The binder covers a surface of a Lachnospiraceae RNA pseudouridylate synthase formed by an exposed β-strand near the C-terminus, the N-terminal strand and a few nearby loop residues. All structures and changes in binding described here come from computation, not from measurement.

Target sequence: MRIINETENYIVICKAPGEDSEKDVPGLLASQSEKDAKDYFCVHRLDKTASGLLVYGQNKSAAADLTKQIQDETVEKTYLAVVAGKPETMEGSFHDLLYKDKMKQKSFPVKRMRKGVKEADLSYKVLETIEYEDSLISLVEVKLHTGRFHQIRCQFASRKMPLLGDGKYGSRIKTKSLCLFCNSLGFYDSAAKSKVSFEALPEDEAPWNLFDAFK

Starting minibinder sequence: MSDHKKPVAAVTIEDGDNTVRIGQYADGNITVIYTDELDSDLRRQVERVIRRVERKGRRRLGKIRFEVRREQV

Predicted starting complex, target first:
């Protein structure tokens, strides 16, 4: 975990793979400050194995404001993912019905709406496709229109394009960590009365650094 | 203008018609790119961002460059 920027009201961090957004990051923030873990409010999450940008509230009022922006869908987020293969089109959308299996901690696409099933919507853009270990891999930019458990991982894997490093969803390509990174985060800073946005790059390591987009 | 590496992180502030982008580079350099004049309030916001980058354990800041960027059309 590294800190990107902070104000009296919020803190933006870049989460490392393996850090739990709710259970781990507040304590990591407290260890680097004069505050307690309870003073950092988790208002949204990334998968534990994913990496990238998150914002935490630093007080109840700021956390409530950020939570409302998330609920109103005015928080802007973009993800980078590296997937096996190449999407059929350079830009597209996935719409699925997803069921979360709590015992397996895994999402599954299903054909019918029923209790416990939720709609999942994303759009993507292929930024670059390259050869890697005698197969194709693609760098994709993803915007979520819903926030379902393992949504990006599940929706791409169900189309035979699992994310690299995602053993749970069938990736055969080993990487240091899951190739899913929240690279852009934007929201309204109510205290400063301005819109702010934050950008970060994935770590300078394979497979990320094989793409011209990061050179 | 196009010779710069990509920043490893950036903060963008949109304040009225002005857009200010503060880019942080792997070598510790910082750029502040803006499309209009920095008034005193926006300048203070920019300075606060830069100070926090310093404090967050990036061991040394390199040079801090201010650059006006306008569209040519």
């Amino acid at each position: 975990m590294r800190i990107i920027n902070e104000t009296e009201n919020y803190i933006v961090i870049c989460k490392a793979p393996g850090e739990d957004s709710e259970k781990d990051v507040p304590g990591l923030l407290a260890s680097q400050s004069e505050k307690d873990a309870k003073d950092y409010f988790c208002v949204h999450r990334l998968d534990k194995t994913a990496s990238g940008l998150l914002v935490y509230g630093q007080n109840k009022s700021a956390a409530a404001d950020l939570t409302k922006q998330i609920q109103d869908e005015t928080v802007e987020k973009t993800y980078l993912a590296v997937v096996a293969g190449k999407p059929e089109t350079m830009e597209g959308s996935f719409h699925d019905l997803l069921y979360k299996d709590k015992m397996k901690q895994k999402s599954f696409p299903v054909k019918r709406m029923r209790k416990g099933v939720k709609e999942a919507d994303l759009s993507y853009k292929v930024l670059e496709t390259i050869e890697y270990e005698d197969s194709l891999i693609s760098l994709v930019e993803v915007k979520l229109h819903t926030g379902r458990f393992h949504q990006i991982r599940c929706q791409f894997a169900s189309r035979k394009m699992p994310l690299l490093g995602d053993g749970k969803y069938g990736s055969r390509i080993k990487t240091k960590s899951l190739c899913l990174f929240c690279n852009s985060l934007g929201f309204y800073d109510s205290a400063a009365k301005s819109k702010v946005s934050f950008e970060a790059l994935p770590e300078d390591e394979a497979p990320w650094n094989l793409f011209d987009a990061f050179k | 203008m196009s010779d710069h590496k990509k920043p490893v992180a950036a903060v963008t502030i949109e304040d009225g018609d002005n857009t200010v982008r503060i880019g942080q580079y792997a070598d510790g350099n910082i750029t502040v790119i803006y499309t209009d004049e920095l008034d005193s309030d926006l300048r203070r916001q920019v300075e606060r961002v830069i100070r926090r980058v310093e404090r967050k354990g990036r061991r040394r800041l390199g040079k801090i460059r201010f650059e006006v960027r306008r569209e040519q059309v």

In the starting design, Val8, Ala10, Thr12 and Glu14 of the binder's first strand pair through backbone hydrogen bonds with target Leu201, Glu199, Ser197 and Lys195, respectively. The binder's helix lies against the target's N-terminal strand. Each design is made from the running best, initially this starting sequence, and compared with it.

Relative to the running best, Glu14Gln seems to leave predicted complex formation unaffected. This first-strand residue keeps its backbone hydrogen bond with target Lys195, although glutamine no longer packs against the lysine as glutamate does. The packing and the negative charge both appear dispensable, and the starting design remains the running best.

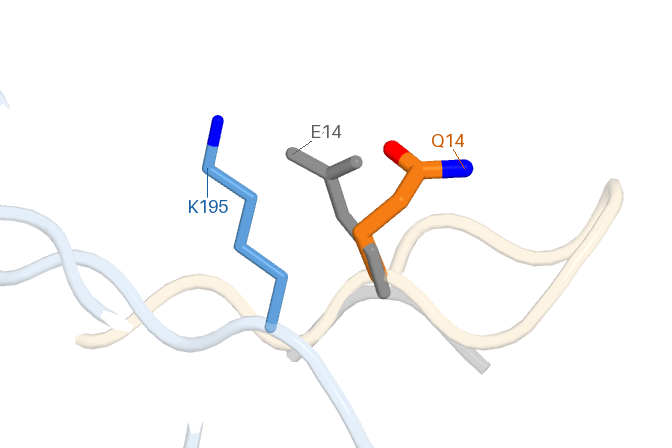
Glu14Gln beside target Lys195, with the old side chain in gray, the new one in orange and the target residue in blue. Throughout, dashed lines are the polar contacts of just the one model drawn; a bond that most other predictions lack is treated as absent in the text.

Here Asp15Arg raises predicted binding by a large margin. Aspartate at this first-strand position has no steady contact with the target, whereas arginine lies against target Ser194. A longer side chain with a polar tip plausibly reaches this surface while staying hydrated. The design becomes the running best.

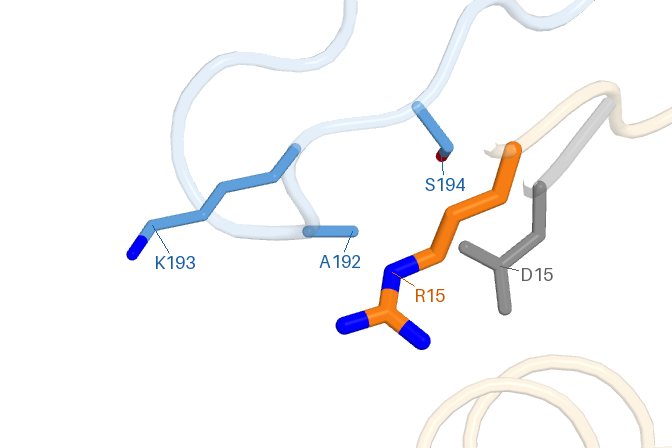
Asp15Arg near target Ala192, Lys193 and Ser194.

If Ile13Leu is introduced into the binder, binding is expected to weaken. Isoleucine only grazes target Ser194, Lys195 and Val196, while leucine packs against Val196, so the contacts do not explain the loss. One possibility is that β-branched isoleucine better supports the shape of the first strand. Ile13 is retained.

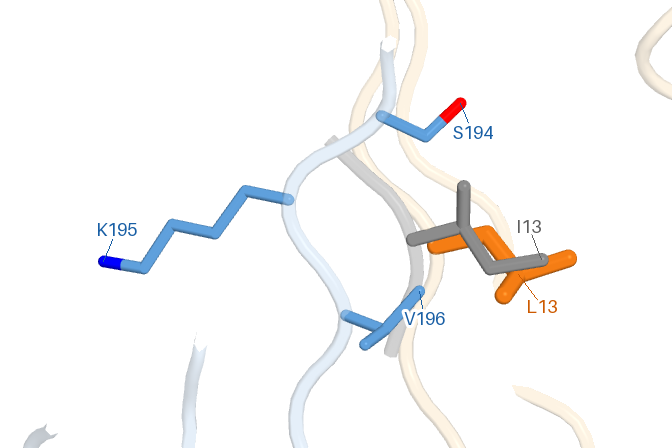
Ile13Leu alongside target Ser194, Lys195 and Val196.

Introduced together, Thr12Ala and Glu14Tyr are a neutral change for predicted binding. Backbone pairing with target Ser197 and Lys195 persists, and tyrosine takes over the packing on Lys195. Elsewhere, binder Arg15 trades its Ser194 contact for a hydrogen bond to the target's Ala192 backbone, binder Lys6 loses its bond to target Ala213, and binder Lys56 approaches the like-charged target Arg2. Neither substitution is kept.

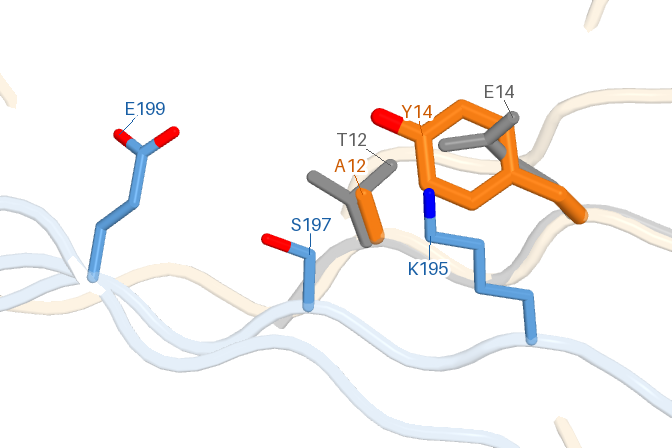
Thr12Ala and Glu14Tyr opposite target Lys195, Ser197 and Glu199.

Relative to the running best, Arg15Trp is predicted to strongly disfavor complex formation. Tryptophan still rests on target Ser194, and binder Ile13 gains packing on target Val196, but the hydrogen bond from binder Gln45 to Ser194 disappears. The bulky, mostly nonpolar indole may fit this polar site poorly and disturb its neighbors. Arg15 stays.

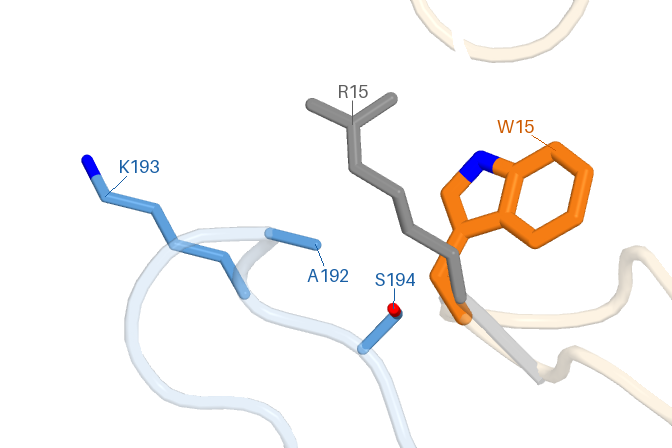
Arg15Trp near target Ala192, Lys193 and Ser194.

Here Arg52Asn raises computed binding. In the running best, this helix arginine packs against target Glu6, whereas asparagine forms a hydrogen bond to the Glu6 backbone. A short amide probably suits the exposed backbone of a strand, and it has less flexibility to lose on binding than arginine. Although binder Glu14 stops packing on target Lys195, the design becomes the running best.

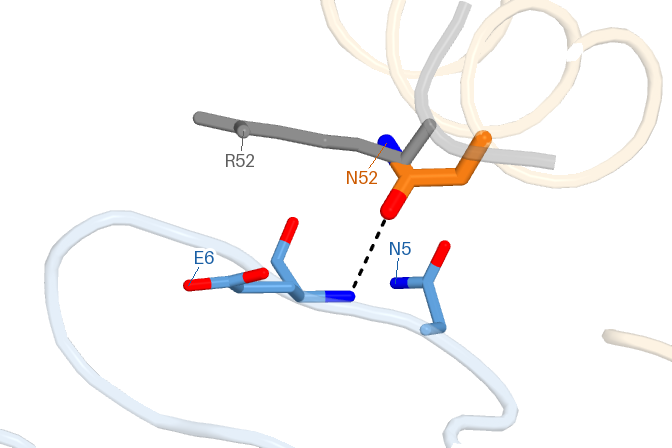
Arg52Asn beside target Asn5 and Glu6.

If Arg15Lys is introduced, binding is predicted to stay about the same. Lysine, also long and positively charged, preserves the packing on target Ser194 and adds a hydrogen bond to the backbone of target Ala192. Binder Gln45 loses its packing on Ala192, while binder Lys56 bonds to the backbone of target Ile3. The running best keeps arginine.

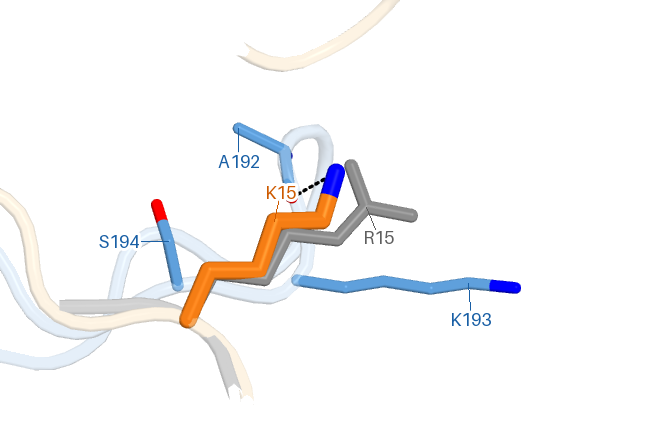
Arg15Lys near target Ala192, Lys193 and Ser194.

Introduced into the binder's helix, Val49Leu is neutral for modelled binding. Valine scarcely reaches target Asn5, whereas leucine packs against it and hydrogen-bonds to it through its own backbone. The added contact brings no evident benefit, perhaps because a larger hydrocarbon gains little against a polar amide. Val49 is retained.

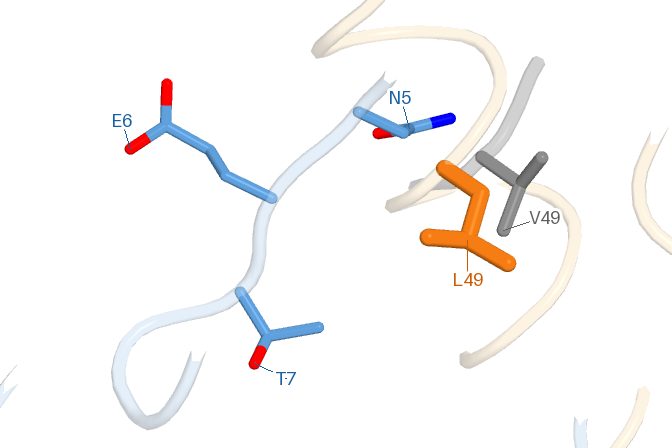
Val49Leu next to target Asn5, Glu6 and Thr7.

Relative to the running best, Gln45Lys seems to disfavor complex formation in the prediction. Both helix side chains pack against target Ala192, but only glutamine hydrogen-bonds to target Ser194. Loss of that bond is the likely cost, and renewed packing of binder Glu14 on target Lys195 does not make up for it. Gln45 stays.

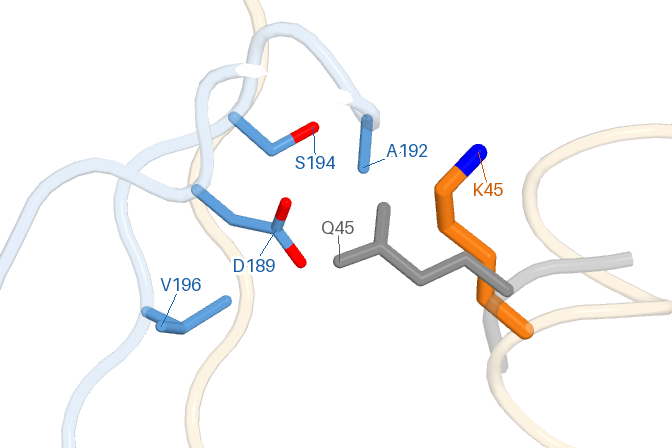
Gln45Lys among target Asp189, Ala192, Ser194 and Val196.

Here His4Asn with Arg15Tyr keeps predicted binding steady. Loop position 4 goes from no steady contact to brushing target Lys215, and tyrosine rests on target Lys193 where arginine rests on Ser194. Binder Ala10 and Glu14 gain packing on their strand partners, and binder Asn52 bonds to target Asn5. Unless the substitutions offset each other, position 15 does not need a positive charge. Neither is carried forward.

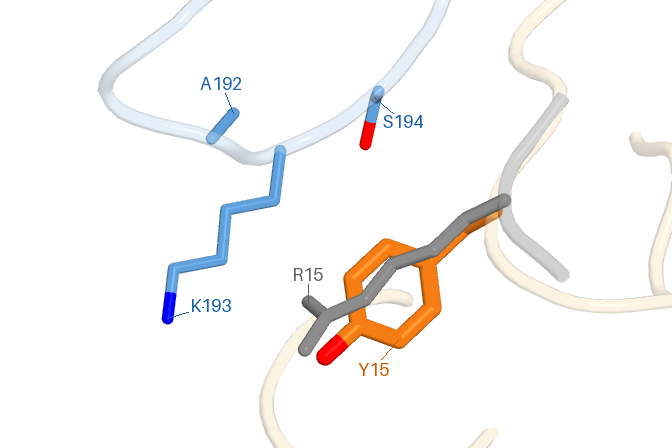
Arg15Tyr near target Ala192, Lys193 and Ser194.

If Lys6Leu and Arg21Asn are introduced, binding is expected to change little. Leucine in the binder's N-terminal loop packs on target Leu201, where lysine only skims Leu201 and Ala213. On the second strand, asparagine gives up arginine's salt bridge to target Glu199, and binder Lys56 also stops packing on target Ile3. The gain and losses may cancel, or each may be minor. The running best is unchanged.

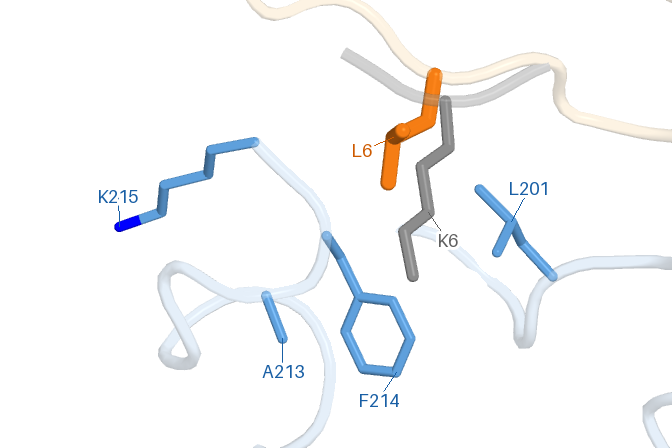
Lys6Leu near target Leu201, Ala213, Phe214 and Lys215.

Introduced together into the helix, Val53Phe and Lys56Glu are a large improvement for predicted binding. Phenylalanine lightly touches target Ile4, where valine has no steady contact, and glutamate replaces lysine's packing on target Ile3 with glancing contact to Arg2 and Ile3. Binder Arg48 now packs on target Thr7, and binder Asn52 hydrogen-bonds to target Asn5. The larger ring and the charge reversal near Arg2 may seat the helix better, but their contributions cannot be separated. Both enter the running best.

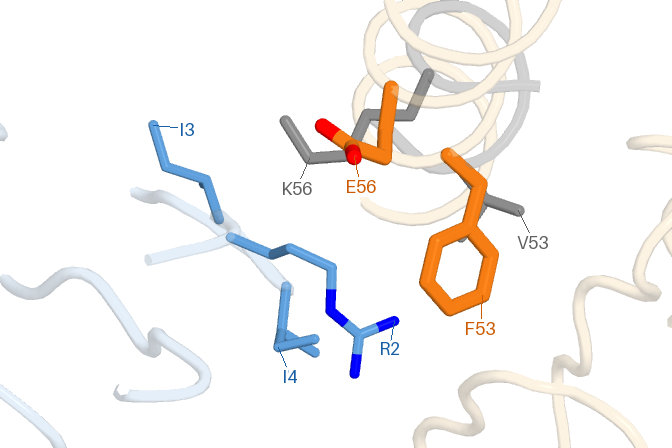
Val53Phe and Lys56Glu beside target Arg2, Ile3 and Ile4.

Relative to the running best, Lys6Val seems to leave modelled complex formation unaffected. Lysine's hydrogen bond to the backbone of target Ala213 gives way to valine packing on target Leu201, while binder Gln45 loses its packing on target Ala192. This loop position apparently accepts either a polar or a nonpolar contact. Lys6 is retained.

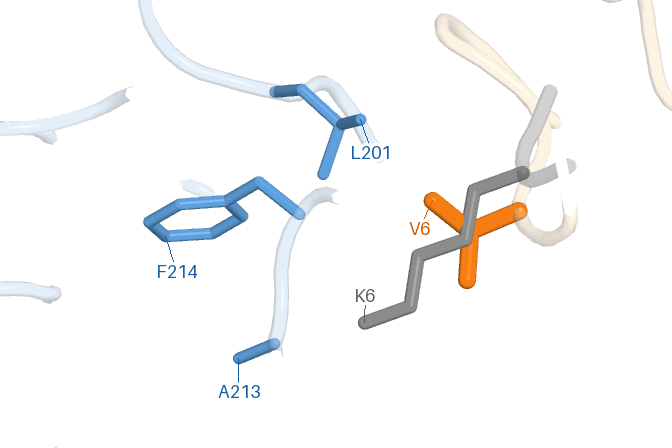
Lys6Val near target Leu201, Ala213 and Phe214.

Here Thr12Asn with Arg48Lys keeps computed binding steady. Asparagine preserves the backbone pairing with target Ser197 and adds hydrogen bonds to Ser197 and Glu199. On the helix, lysine only grazes target Glu6, Thr7 and Glu8 where arginine packs on Thr7, and binder Gln45 stops packing on target Ala192. The new bonds may merely replace bonds to water, or be offset by the lost packing. Neither substitution is kept.

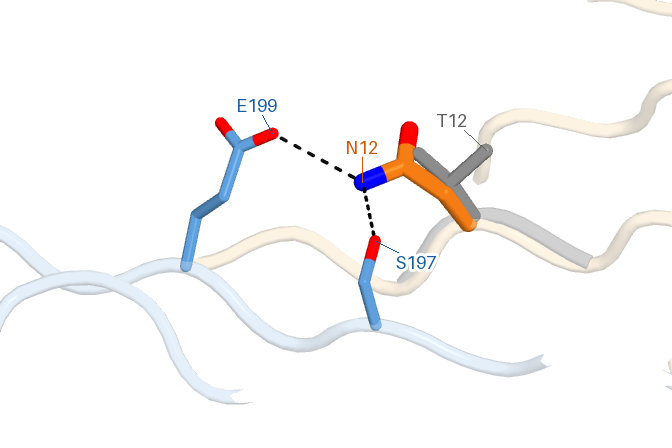
Thr12Asn opposite target Ser197 and Glu199.

If Ala9Leu and Ala10Ser are introduced into the first strand, predicted binding stays about the same. Leucine packs on target Ile4 and Ala200, where alanine only brushes Ile4 and Glu199, and serine maintains the backbone bond with Glu199. Target Arg2 gains a salt bridge with binder Glu56 but also meets the like-charged binder Arg59, and Gln45 again loses its Ala192 packing. These effects may balance, and both alanines stay.

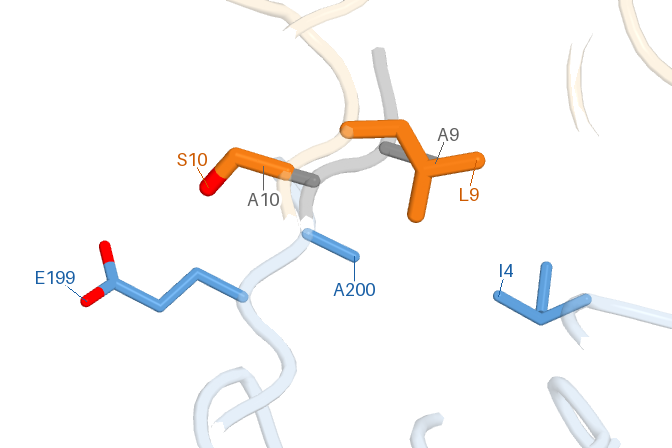
Ala9Leu and Ala10Ser beside target Ile4, Glu199 and Ala200.

Introduced into this binder, Arg65Tyr is a setback for predicted binding. Neither residue at this loop position makes steady contact with the target, and binder Ile13 and Glu56 actually gain packing on target Val196 and Ile3, respectively. The contacts do not account for the result, which may reflect an effect on the binder's own fold. Arg65 is retained.

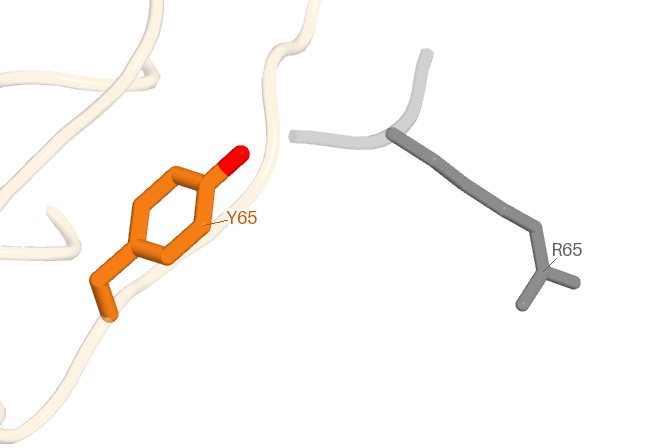
Arg65Tyr, with the old binder laid onto the new pose and no target residue close enough to be drawn.

The best design overall carries Asp15Arg, Arg52Asn, Val53Phe and Lys56Glu. It is predicted to bind far better than the starting design, and its interface is modelled with confidence.

Final sequence: MSDHKKPVAAVTIERGDNTVRIGQYADGNITVIYTDELDSDLRRQVERVIRNFEREGRRRLGKIRFEVRREQV

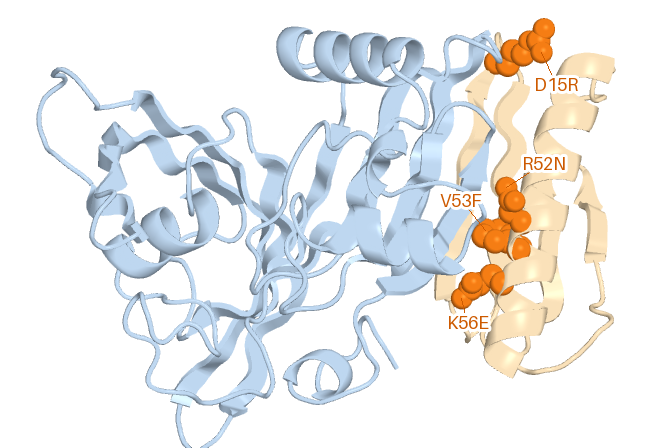
The whole final complex, with the target in pale blue, the binder in pale orange and the side chains that differ from the start as orange spheres.

For this target, the predictions favor a binder that pairs a strand with target residues 195 to 199 and sets a helix against the N-terminal strand. Binder positions 10, 12 and 14 supply backbone hydrogen bonds and tolerate the side chains tried, while Val11 provides nonpolar packing on target Phe198. Position 15 favors a long side chain with a polar end: arginine, lysine or, in a paired substitution, tyrosine. On the helix, amides are preferred at position 45, for target Ser194, and at position 52, for target Asn5 and the Glu6 backbone. Arg48 rests on target Thr7, and Phe53 with Glu56 is favored as a pair near target residues 2 to 4.

The predictions argue against aspartate or tryptophan at binder position 15, lysine at 45, arginine at 52, leucine at 13 and tyrosine at 65. Extra contact alone is an unreliable guide, since designs that add nonpolar packing at positions 6, 9 or 49 show no gain in predicted binding.